The target was the B5 domain of the phenylalanine--tRNA ligase beta subunit from Mycoplasmoides gallisepticum.

Target sequence: EYHQQVKVNYDKIRSLLGSMNYLPDAMIQKSLTDLGFLVEDDLVYVPSYRNDIYNWQDLVEELLKILNINLFQP

Starting nanobody, numbered sequentially along the chain: QVQLQESGGGLVQAGGSLRLSCAASGITSSRLNWAWYRQTPGKQRERIAIITFNGRTEYVDSVKGRFTISRDDAKNTMYLQMNSLIPEDTAVYYCNLKALTLDDVEEFWGRGTQVTVSS

Predicted starting complex, target first:
Amino acid sequence: EYHQQVKVNYDKIRSLLGSMNYLPDAMIQKSLTDLGFLVEDDLVYVPSYRNDIYNWQDLVEELLKILNINLFQP
Amino acid sequence: QVQLQESGGGLVQAGGSLRLSCAASGITSSRLNWAWYRQTPGKQRERIAIITFNGRTEYVDSVKGRFTISRDDAKNTMYLQMNSLIPEDTAVYYCNLKALTLDDVEEFWGRGTQVTVSS
Repeated sequence: EYHQQVKVNYDKIRSLLGSMNYLPDAMIQKSLTDLGFLVEDDLVYVPSYRNDIYNWQDLVEELLKILNINLFQP
Repeated sequence: QVQLQESGGGLVQAGGSLRLSCAASGITSSRLNWAWYRQTPGKQRERIAIITFNGRTEYVDSVKGRFTISRDDAKNTMYLQMNSLIPEDTAVYYCNLKALTLDDVEEFWGRGTQVTVSS
């Protein structure tokens, strides 16, 4: 029950967050699947009940709400 | 063109306070992550505080509890309130802005402002 695909760039997500080498693709992908998205490599499928998610900016905003990693790591 | 201008640096005695400002002009995006970095001679520049466009703040342990990052979106200005300053806080402080666009991230840096904490 997916109505949209959004392409993401994991390096740009890491750059925006200023994350060190701690934020592997798999962790970002897990965060997205925990939110109910289907993730296949760099394509993210948006569930039909998420009318508020349209583009990669919306996905990044969701990630900023739920990422548990410390943005400042030794 | 986006321009960042830091202000508020200077000389202060240990235990004192300073408030740094970074004003941005030429910004066309509302999705902005702001950060403060600092650099001492011979060391790599380190990020010490960040405020994301959805309001999440994070601090490096060495400043947590003493420094507070904030922003005023109407003025496109970020602040760093620096309390209980110690000589180890002596550094050049840089404003960093990352603008989230439709499919990219653009990064901008200020020129830096010197903070010197005397013992």

All structures and outcomes described here were computed, and none was confirmed by experiment.

The first candidate combined Arg31Gln in CDR1 with Thr101Tyr in CDR3. Arg31 had rested against target Gln57 and formed a salt bridge with target Asp58, while the backbone of Thr101 had hydrogen-bonded to target Trp56 and Gln57. The bottom line on the pair was poorer predicted binding, so the starting design remained the template, the best design so far. No reliable binding mode emerged. The lost charge or the added bulk could have been responsible.

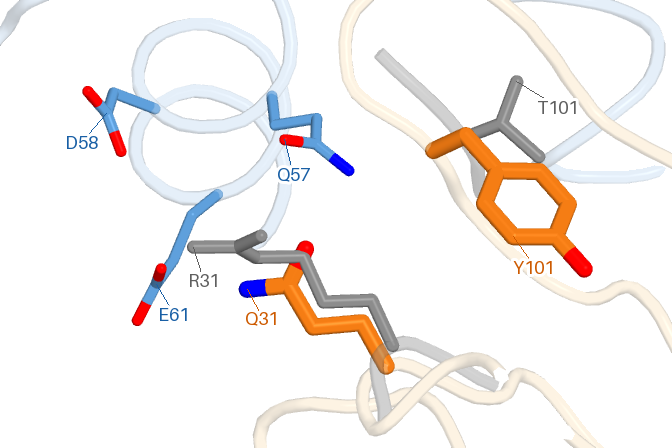
Arg31Gln and Thr101Tyr laid onto the earlier pose near target Gln57, Asp58 and Glu61, with old side chains gray, new ones orange and target residues blue. Throughout, dashed lines are the polar contacts of just the one model drawn; the text counts only contacts that most of the models share.

The next candidate carried Tyr59Arg in CDR2 and Leu102Trp in CDR3. Tyr59 had made no stable contact, and Leu102 had hydrogen-bonded through its backbone to target Trp56. With both swaps installed, the nanobody was predicted to be an inferior binder. Its placement was uncertain, and the effect of the new charge could not be separated from that of the large indole ring.

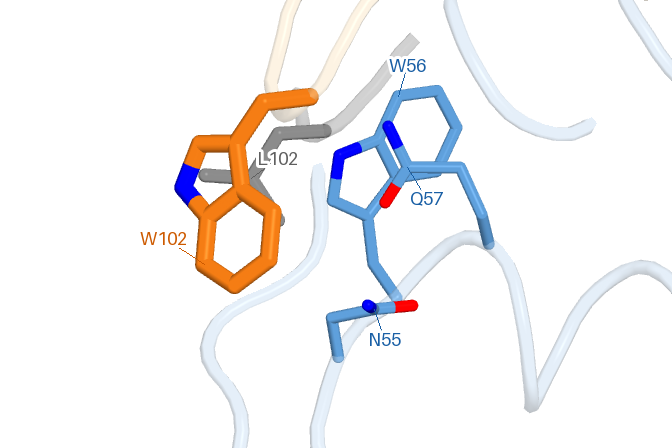
Leu102Trp beside target Asn55, Trp56 and Gln57.

Ile50Val and Thr52Leu were introduced together in CDR2, where Ile50 had grazed target Leu17 and Thr52 had lain against target Leu64. The binder bearing them was predicted to stick far better than the template, and replaced it. Val50 now met target Phe72, and Leu52 met target Leu71. Binder Glu58 gained a hydrogen bond to the Leu71 backbone and binder Val60 reached Phe72, while binder Arg56 lost its bond to the backbone of target Leu64. Better burial of the target's hydrophobic tail was a plausible cause, though neither swap could be credited alone.

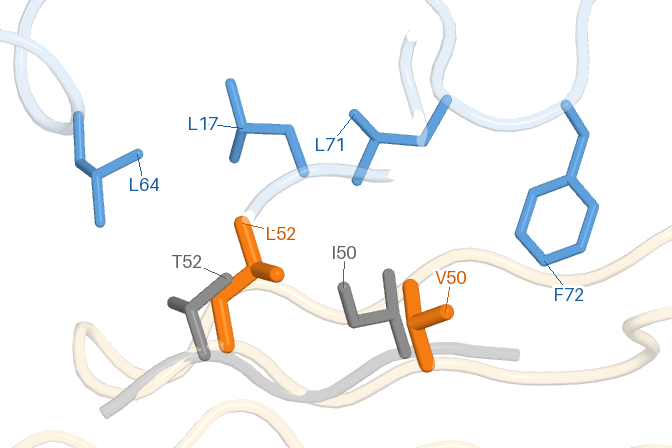
Ile50Val and Thr52Leu with target Leu17, Leu64, Leu71 and Phe72.

Glu58Asn in CDR2 was then paired with Leu100Ile in CDR3. Glu58 had touched target Leu71 and Phe72 and bonded to the Leu71 backbone. Leu100 had nestled among target Leu16, Trp56, Gln57 and Val60, with a backbone hydrogen bond to Gln57. The net result was much poorer predicted binding, and the pair was dropped. No dependable complex was obtained; shortening one side chain or reshaping the other might have disturbed the fit.

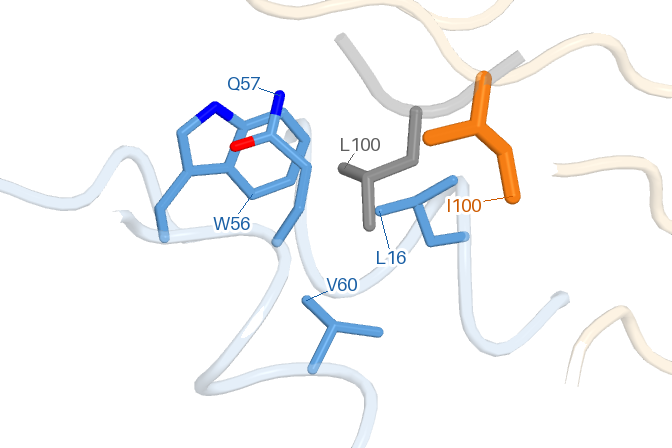
Leu100Ile among target Leu16, Trp56, Gln57 and Val60.

Leu32Asn changed a CDR1 residue that had no consistent contact with the target. With Asn32 installed, the nanobody was predicted to be a superior binder, and it became the template. The asparagine made no stable contact either, so the interface did not explain the gain. An indirect effect on the shape of CDR1 was possible.

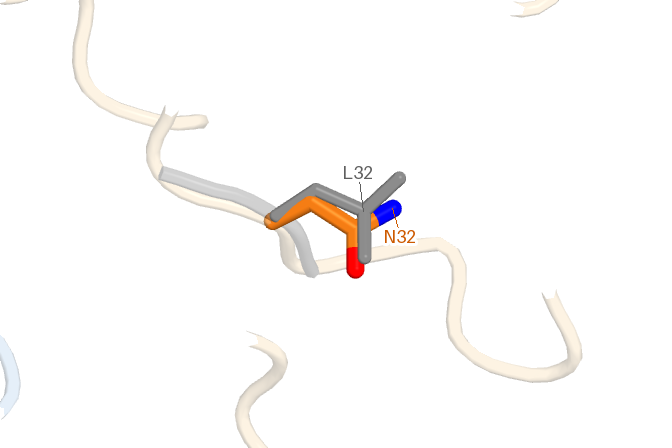
Leu32Asn, with no target residue close enough to be drawn.

Leu52Val shortened the CDR2 side chain that lay against target Leu71. The binder bearing it was expected to hold the target far less well than the template. The pose shifted, and Val52 settled on target Leu64, as threonine had. Framework Arg47 traded its backbone partners, target Leu17 and Leu71, for Ser19, and binder Arg31 lost a hydrogen bond to target Gln57. New contacts from binder Arg56 to target Leu17 and binder Glu58 to target Met20 did not compensate. Leucine's extra reach appeared to matter, and it was kept.

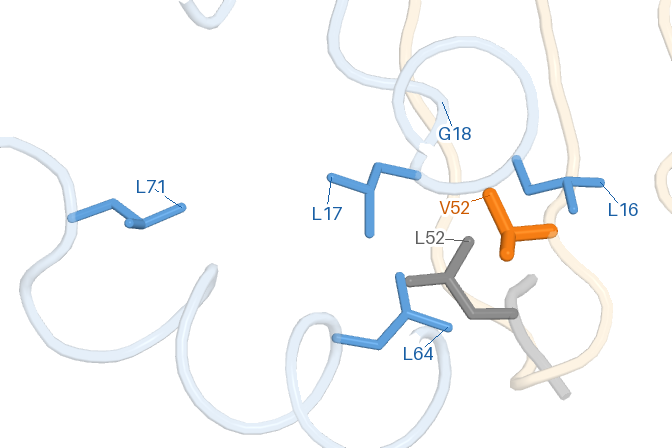
Leu52Val with target Leu16, Leu17, Gly18, Leu64 and Leu71.

Another candidate joined Asn33Arg in CDR1 to Leu102Tyr in CDR3. Asn33 had touched target Leu16 and hydrogen-bonded to its backbone, while Leu102 had bonded to the target at Trp56 and leaned on Gln57. The bottom line was a large fall in predicted binding, leaving the template unchanged. No credible pose was found. A long, charged arginine may have been unable to replace the compact amide, but the tyrosine could also have been at fault.

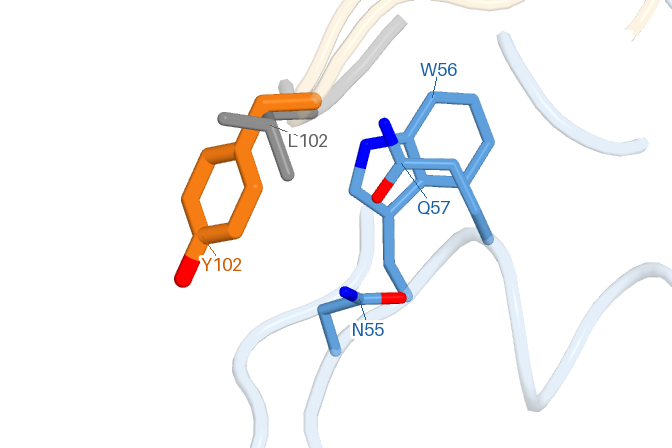
Leu102Tyr near target Asn55, Trp56 and Gln57.

Asp103Gly and Asp104Ser removed neighboring negative charges from CDR3. Asp103 had only brushed target Lys12 and Trp56, whereas Asp104 had sat against Lys12 in a salt bridge. With these swaps installed, the nanobody was predicted to be a far inferior binder, and both aspartates stayed. The complex could not be modelled with confidence. Loss of the ion pair was a likely contributor, although glycine may also have loosened the loop.

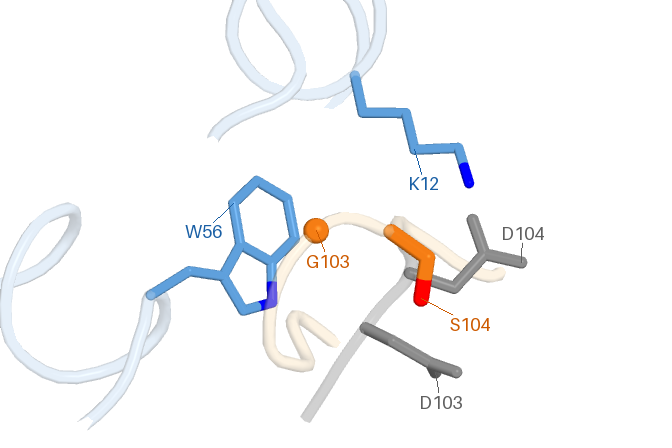
Asp103Gly and Asp104Ser laid onto the earlier pose beside target Lys12 and Trp56.

Leu100Val trimmed the CDR3 residue seated among target Leu16, Trp56, Gln57 and Val60. The binder bearing it was predicted to stick much more weakly than the template and was set aside. Val100 kept the other contacts, including the backbone bond, but no longer reached target Val60. Binder Arg31 also lost its hydrogen bond to target Gln57, and binder Leu102 lost its packing there. Valine, shorter and branched next to the backbone, probably filled this hydrophobic site poorly.

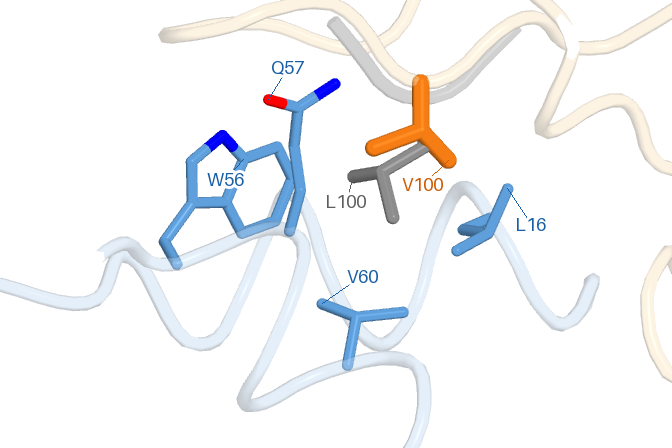
Leu100Val among target Leu16, Trp56, Gln57 and Val60.

Tyr59Phe in CDR2 was tested with Asp104Ile in CDR3. Tyr59 had been in marginal contact with target Phe72, and Asp104 had paired with target Lys12. The overall result was much poorer predicted binding, and neither swap was retained. The binder found no well-defined position. Isoleucine could not offer the lysine a counter-charge, which seemed more disruptive than losing a peripheral hydroxyl, but the swaps were not separated.

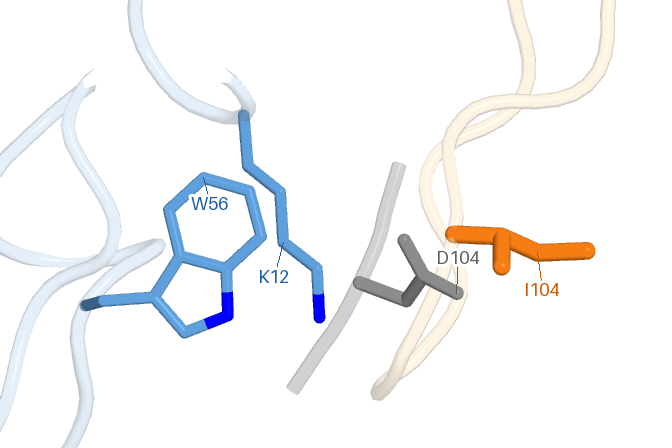
Asp104Ile beside target Lys12 and Trp56.

Asp103Glu lengthened the CDR3 acid that skimmed target Lys12 and Trp56. With Glu103 installed, the nanobody was predicted to be a roughly equivalent binder, and the template kept its aspartate. Glutamate touched the same residues just as lightly, suggesting that this edge position had room for either acid.

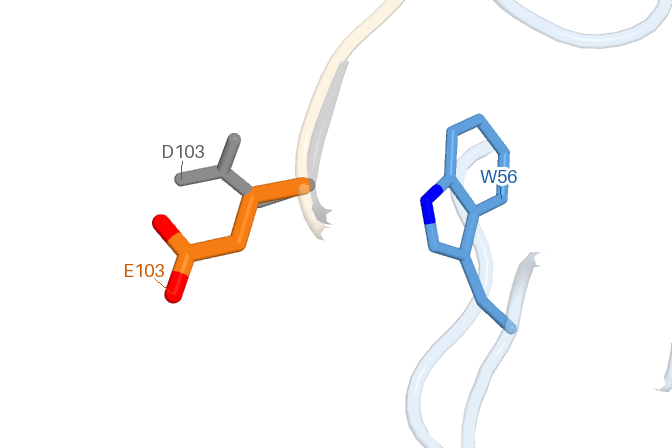
Asp103Glu near target Trp56.

Leu100Ile was next made alone, at the CDR3 position contacting target Leu16, Trp56, Gln57 and Val60. The binder bearing it was expected to stick far worse than the template, so leucine stayed. No trustworthy pose remained. Because isoleucine matches leucine in size and is similarly hydrophobic, shape was the likely problem: like valine, it branches next to the backbone. This swap might also have sufficed to sink the earlier pairing with Glu58Asn.

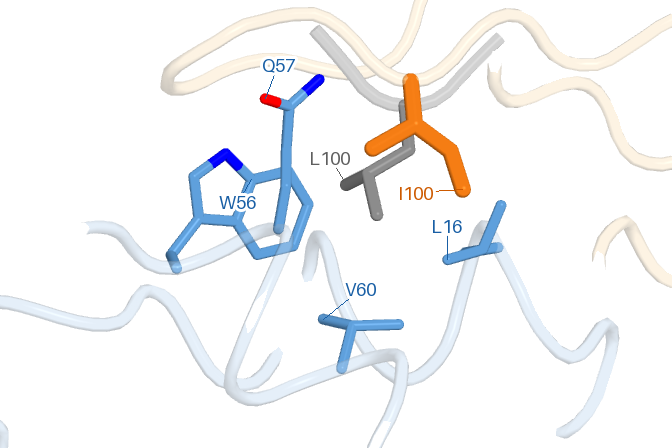
Leu100Ile on its own, with target Leu16, Trp56, Gln57 and Val60.

Glu58Trp put an aromatic ring in CDR2 where glutamate had rested on target Leu71 and Phe72. The bottom line was sharply poorer predicted binding, and the swap was discarded. No convincing complex formed. Despite the hydrophobic neighbors, the rigid indole may have fitted less well than a long, flexible, polar side chain.

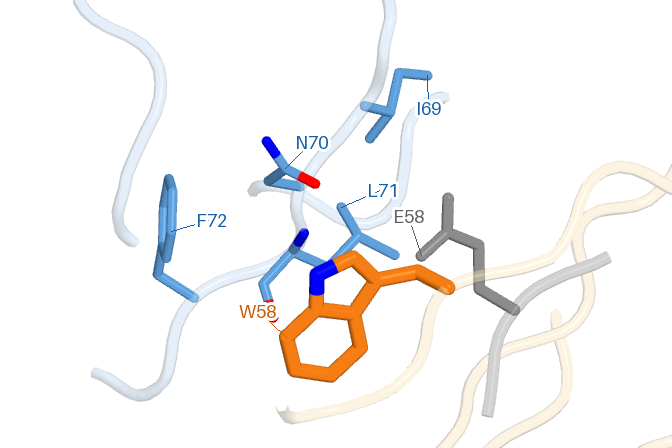
Glu58Trp beside target Ile69, Asn70, Leu71 and Phe72.

Leu100Ile was also combined with Leu102Phe in CDR3. Leu100 had occupied the site between target Leu16, Trp56, Gln57 and Val60, and Leu102 had contacted Trp56 and Gln57. With both installed, the nanobody was predicted to be a much inferior binder, and the template stood. Its docking was unresolved. Ile100 alone had done comparable damage, so the result showed only that phenylalanine did not rescue it.

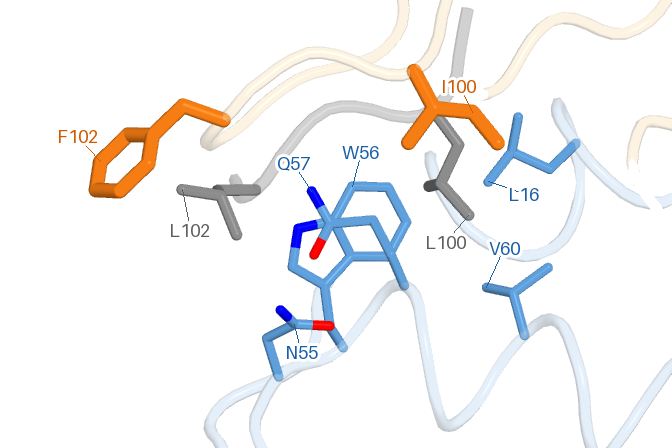
Leu100Ile and Leu102Phe with target Leu16, Asn55, Trp56, Gln57 and Val60.

Arg31Tyr replaced a CDR1 arginine that had packed against and hydrogen-bonded to target Gln57 and formed salt bridges with target Asp58 and Glu61. The binder bearing it was predicted to stick better than the template, and took its place. The pose shifted, with Tyr31 lying against target Glu61, Leu64 and Lys65. Binder Thr28 hydrogen-bonded to target Gln57, and binder Ser29 touched Gln57 and bonded to Glu61. Framework Arg47 lost its contacts with target Leu17, Leu71 and Phe72. Ring packing along the helix and the new CDR1 bonds apparently outweighed those losses and the salt bridges.

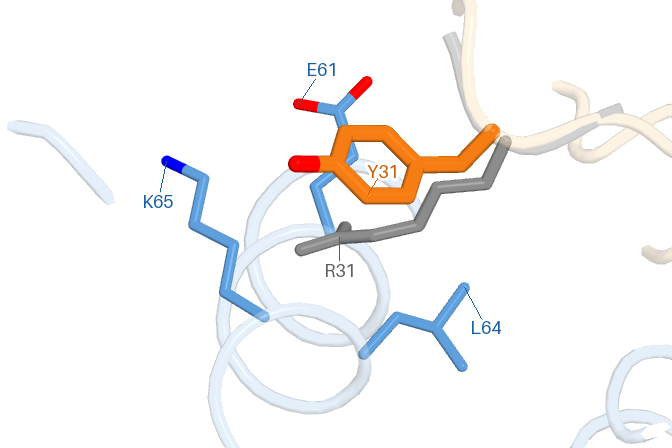
Arg31Tyr with target Glu61, Leu64 and Lys65, showing the old binder laid onto the new pose.

Leu102Ile altered the CDR3 residue that leaned on target Gln57. On balance, predicted binding was essentially unaffected, and the template retained leucine. Ile102 preserved the packing and added a hydrogen bond between its backbone and that of Gln57, without evident benefit. This position seemed less sensitive to branching than position 100.

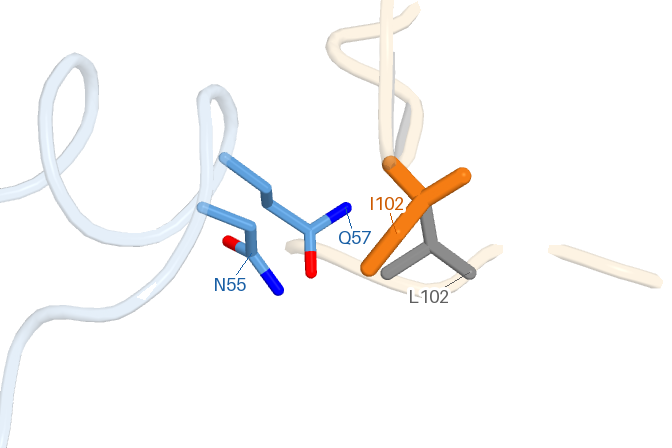
Leu102Ile near target Asn55 and Gln57.

Asp104Glu extended the CDR3 residue that formed a salt bridge with target Lys12 and a backbone hydrogen bond to target Trp56. With Glu104 installed, the nanobody was predicted to be a far inferior binder, and aspartate was kept. No reliable pose was recovered. Since the charge was conserved, the site probably depended on aspartate's short reach or its influence on the loop's shape.

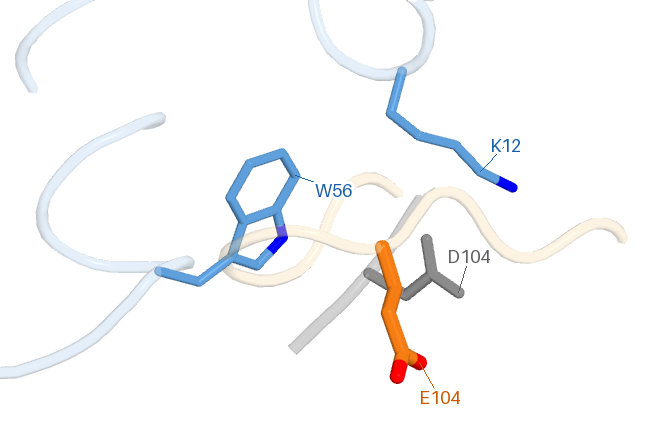
Asp104Glu laid onto the earlier pose beside target Lys12 and Trp56.

The best design carried Arg31Tyr, Leu32Asn, Ile50Val and Thr52Leu. Its interface was modelled with confidence, and its predicted binding was far better than that of the starting nanobody.

Final sequence: QVQLQESGGGLVQAGGSLRLSCAASGITSSYNNWAWYRQTPGKQRERIAVILFNGRTEYVDSVKGRFTISRDDAKNTMYLQMNSLIPEDTAVYYCNLKALTLDDVEEFWGRGTQVTVSS

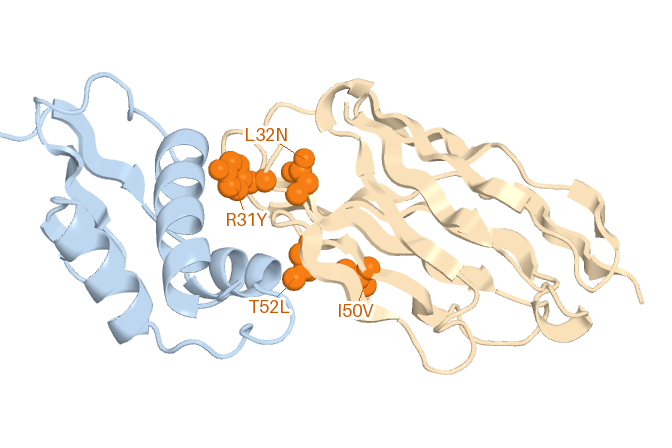
The whole final complex, with the target pale blue, the binder pale orange and the side chains that differ from the start as orange spheres.

Overall, the predictions favored a closely fitted CDR3 against the target helices bearing Lys12 to Leu16 and Trp56 to Val60. Binder position 100 needed leucine, and position 104 needed aspartate opposite target Lys12. Binder Asn33, Lys98 and Val105 contacted target Leu16, while the backbone at binder positions 100 and 101 bonded to target Gln57. In CDR1, the predictions preferred tyrosine at 31, against target Glu61, Leu64 and Lys65, and asparagine at 32 for reasons that remained unclear. In CDR2, they favored leucine at 52, introduced with Val50. In the final pose, Leu52 lay against target Gly18, binder Phe53 and Asn54 met target Asn68, and binder Arg56 touched target Phe72.

The predictions argued against valine or isoleucine at binder position 100, valine at 52, tryptophan at 58 and even glutamate at 104. They tolerated isoleucine at 102 and glutamate at 103. Aromatic residues at 102 and arginine at 33 appeared only in unsuccessful pairs, which warranted caution without establishing their individual effects.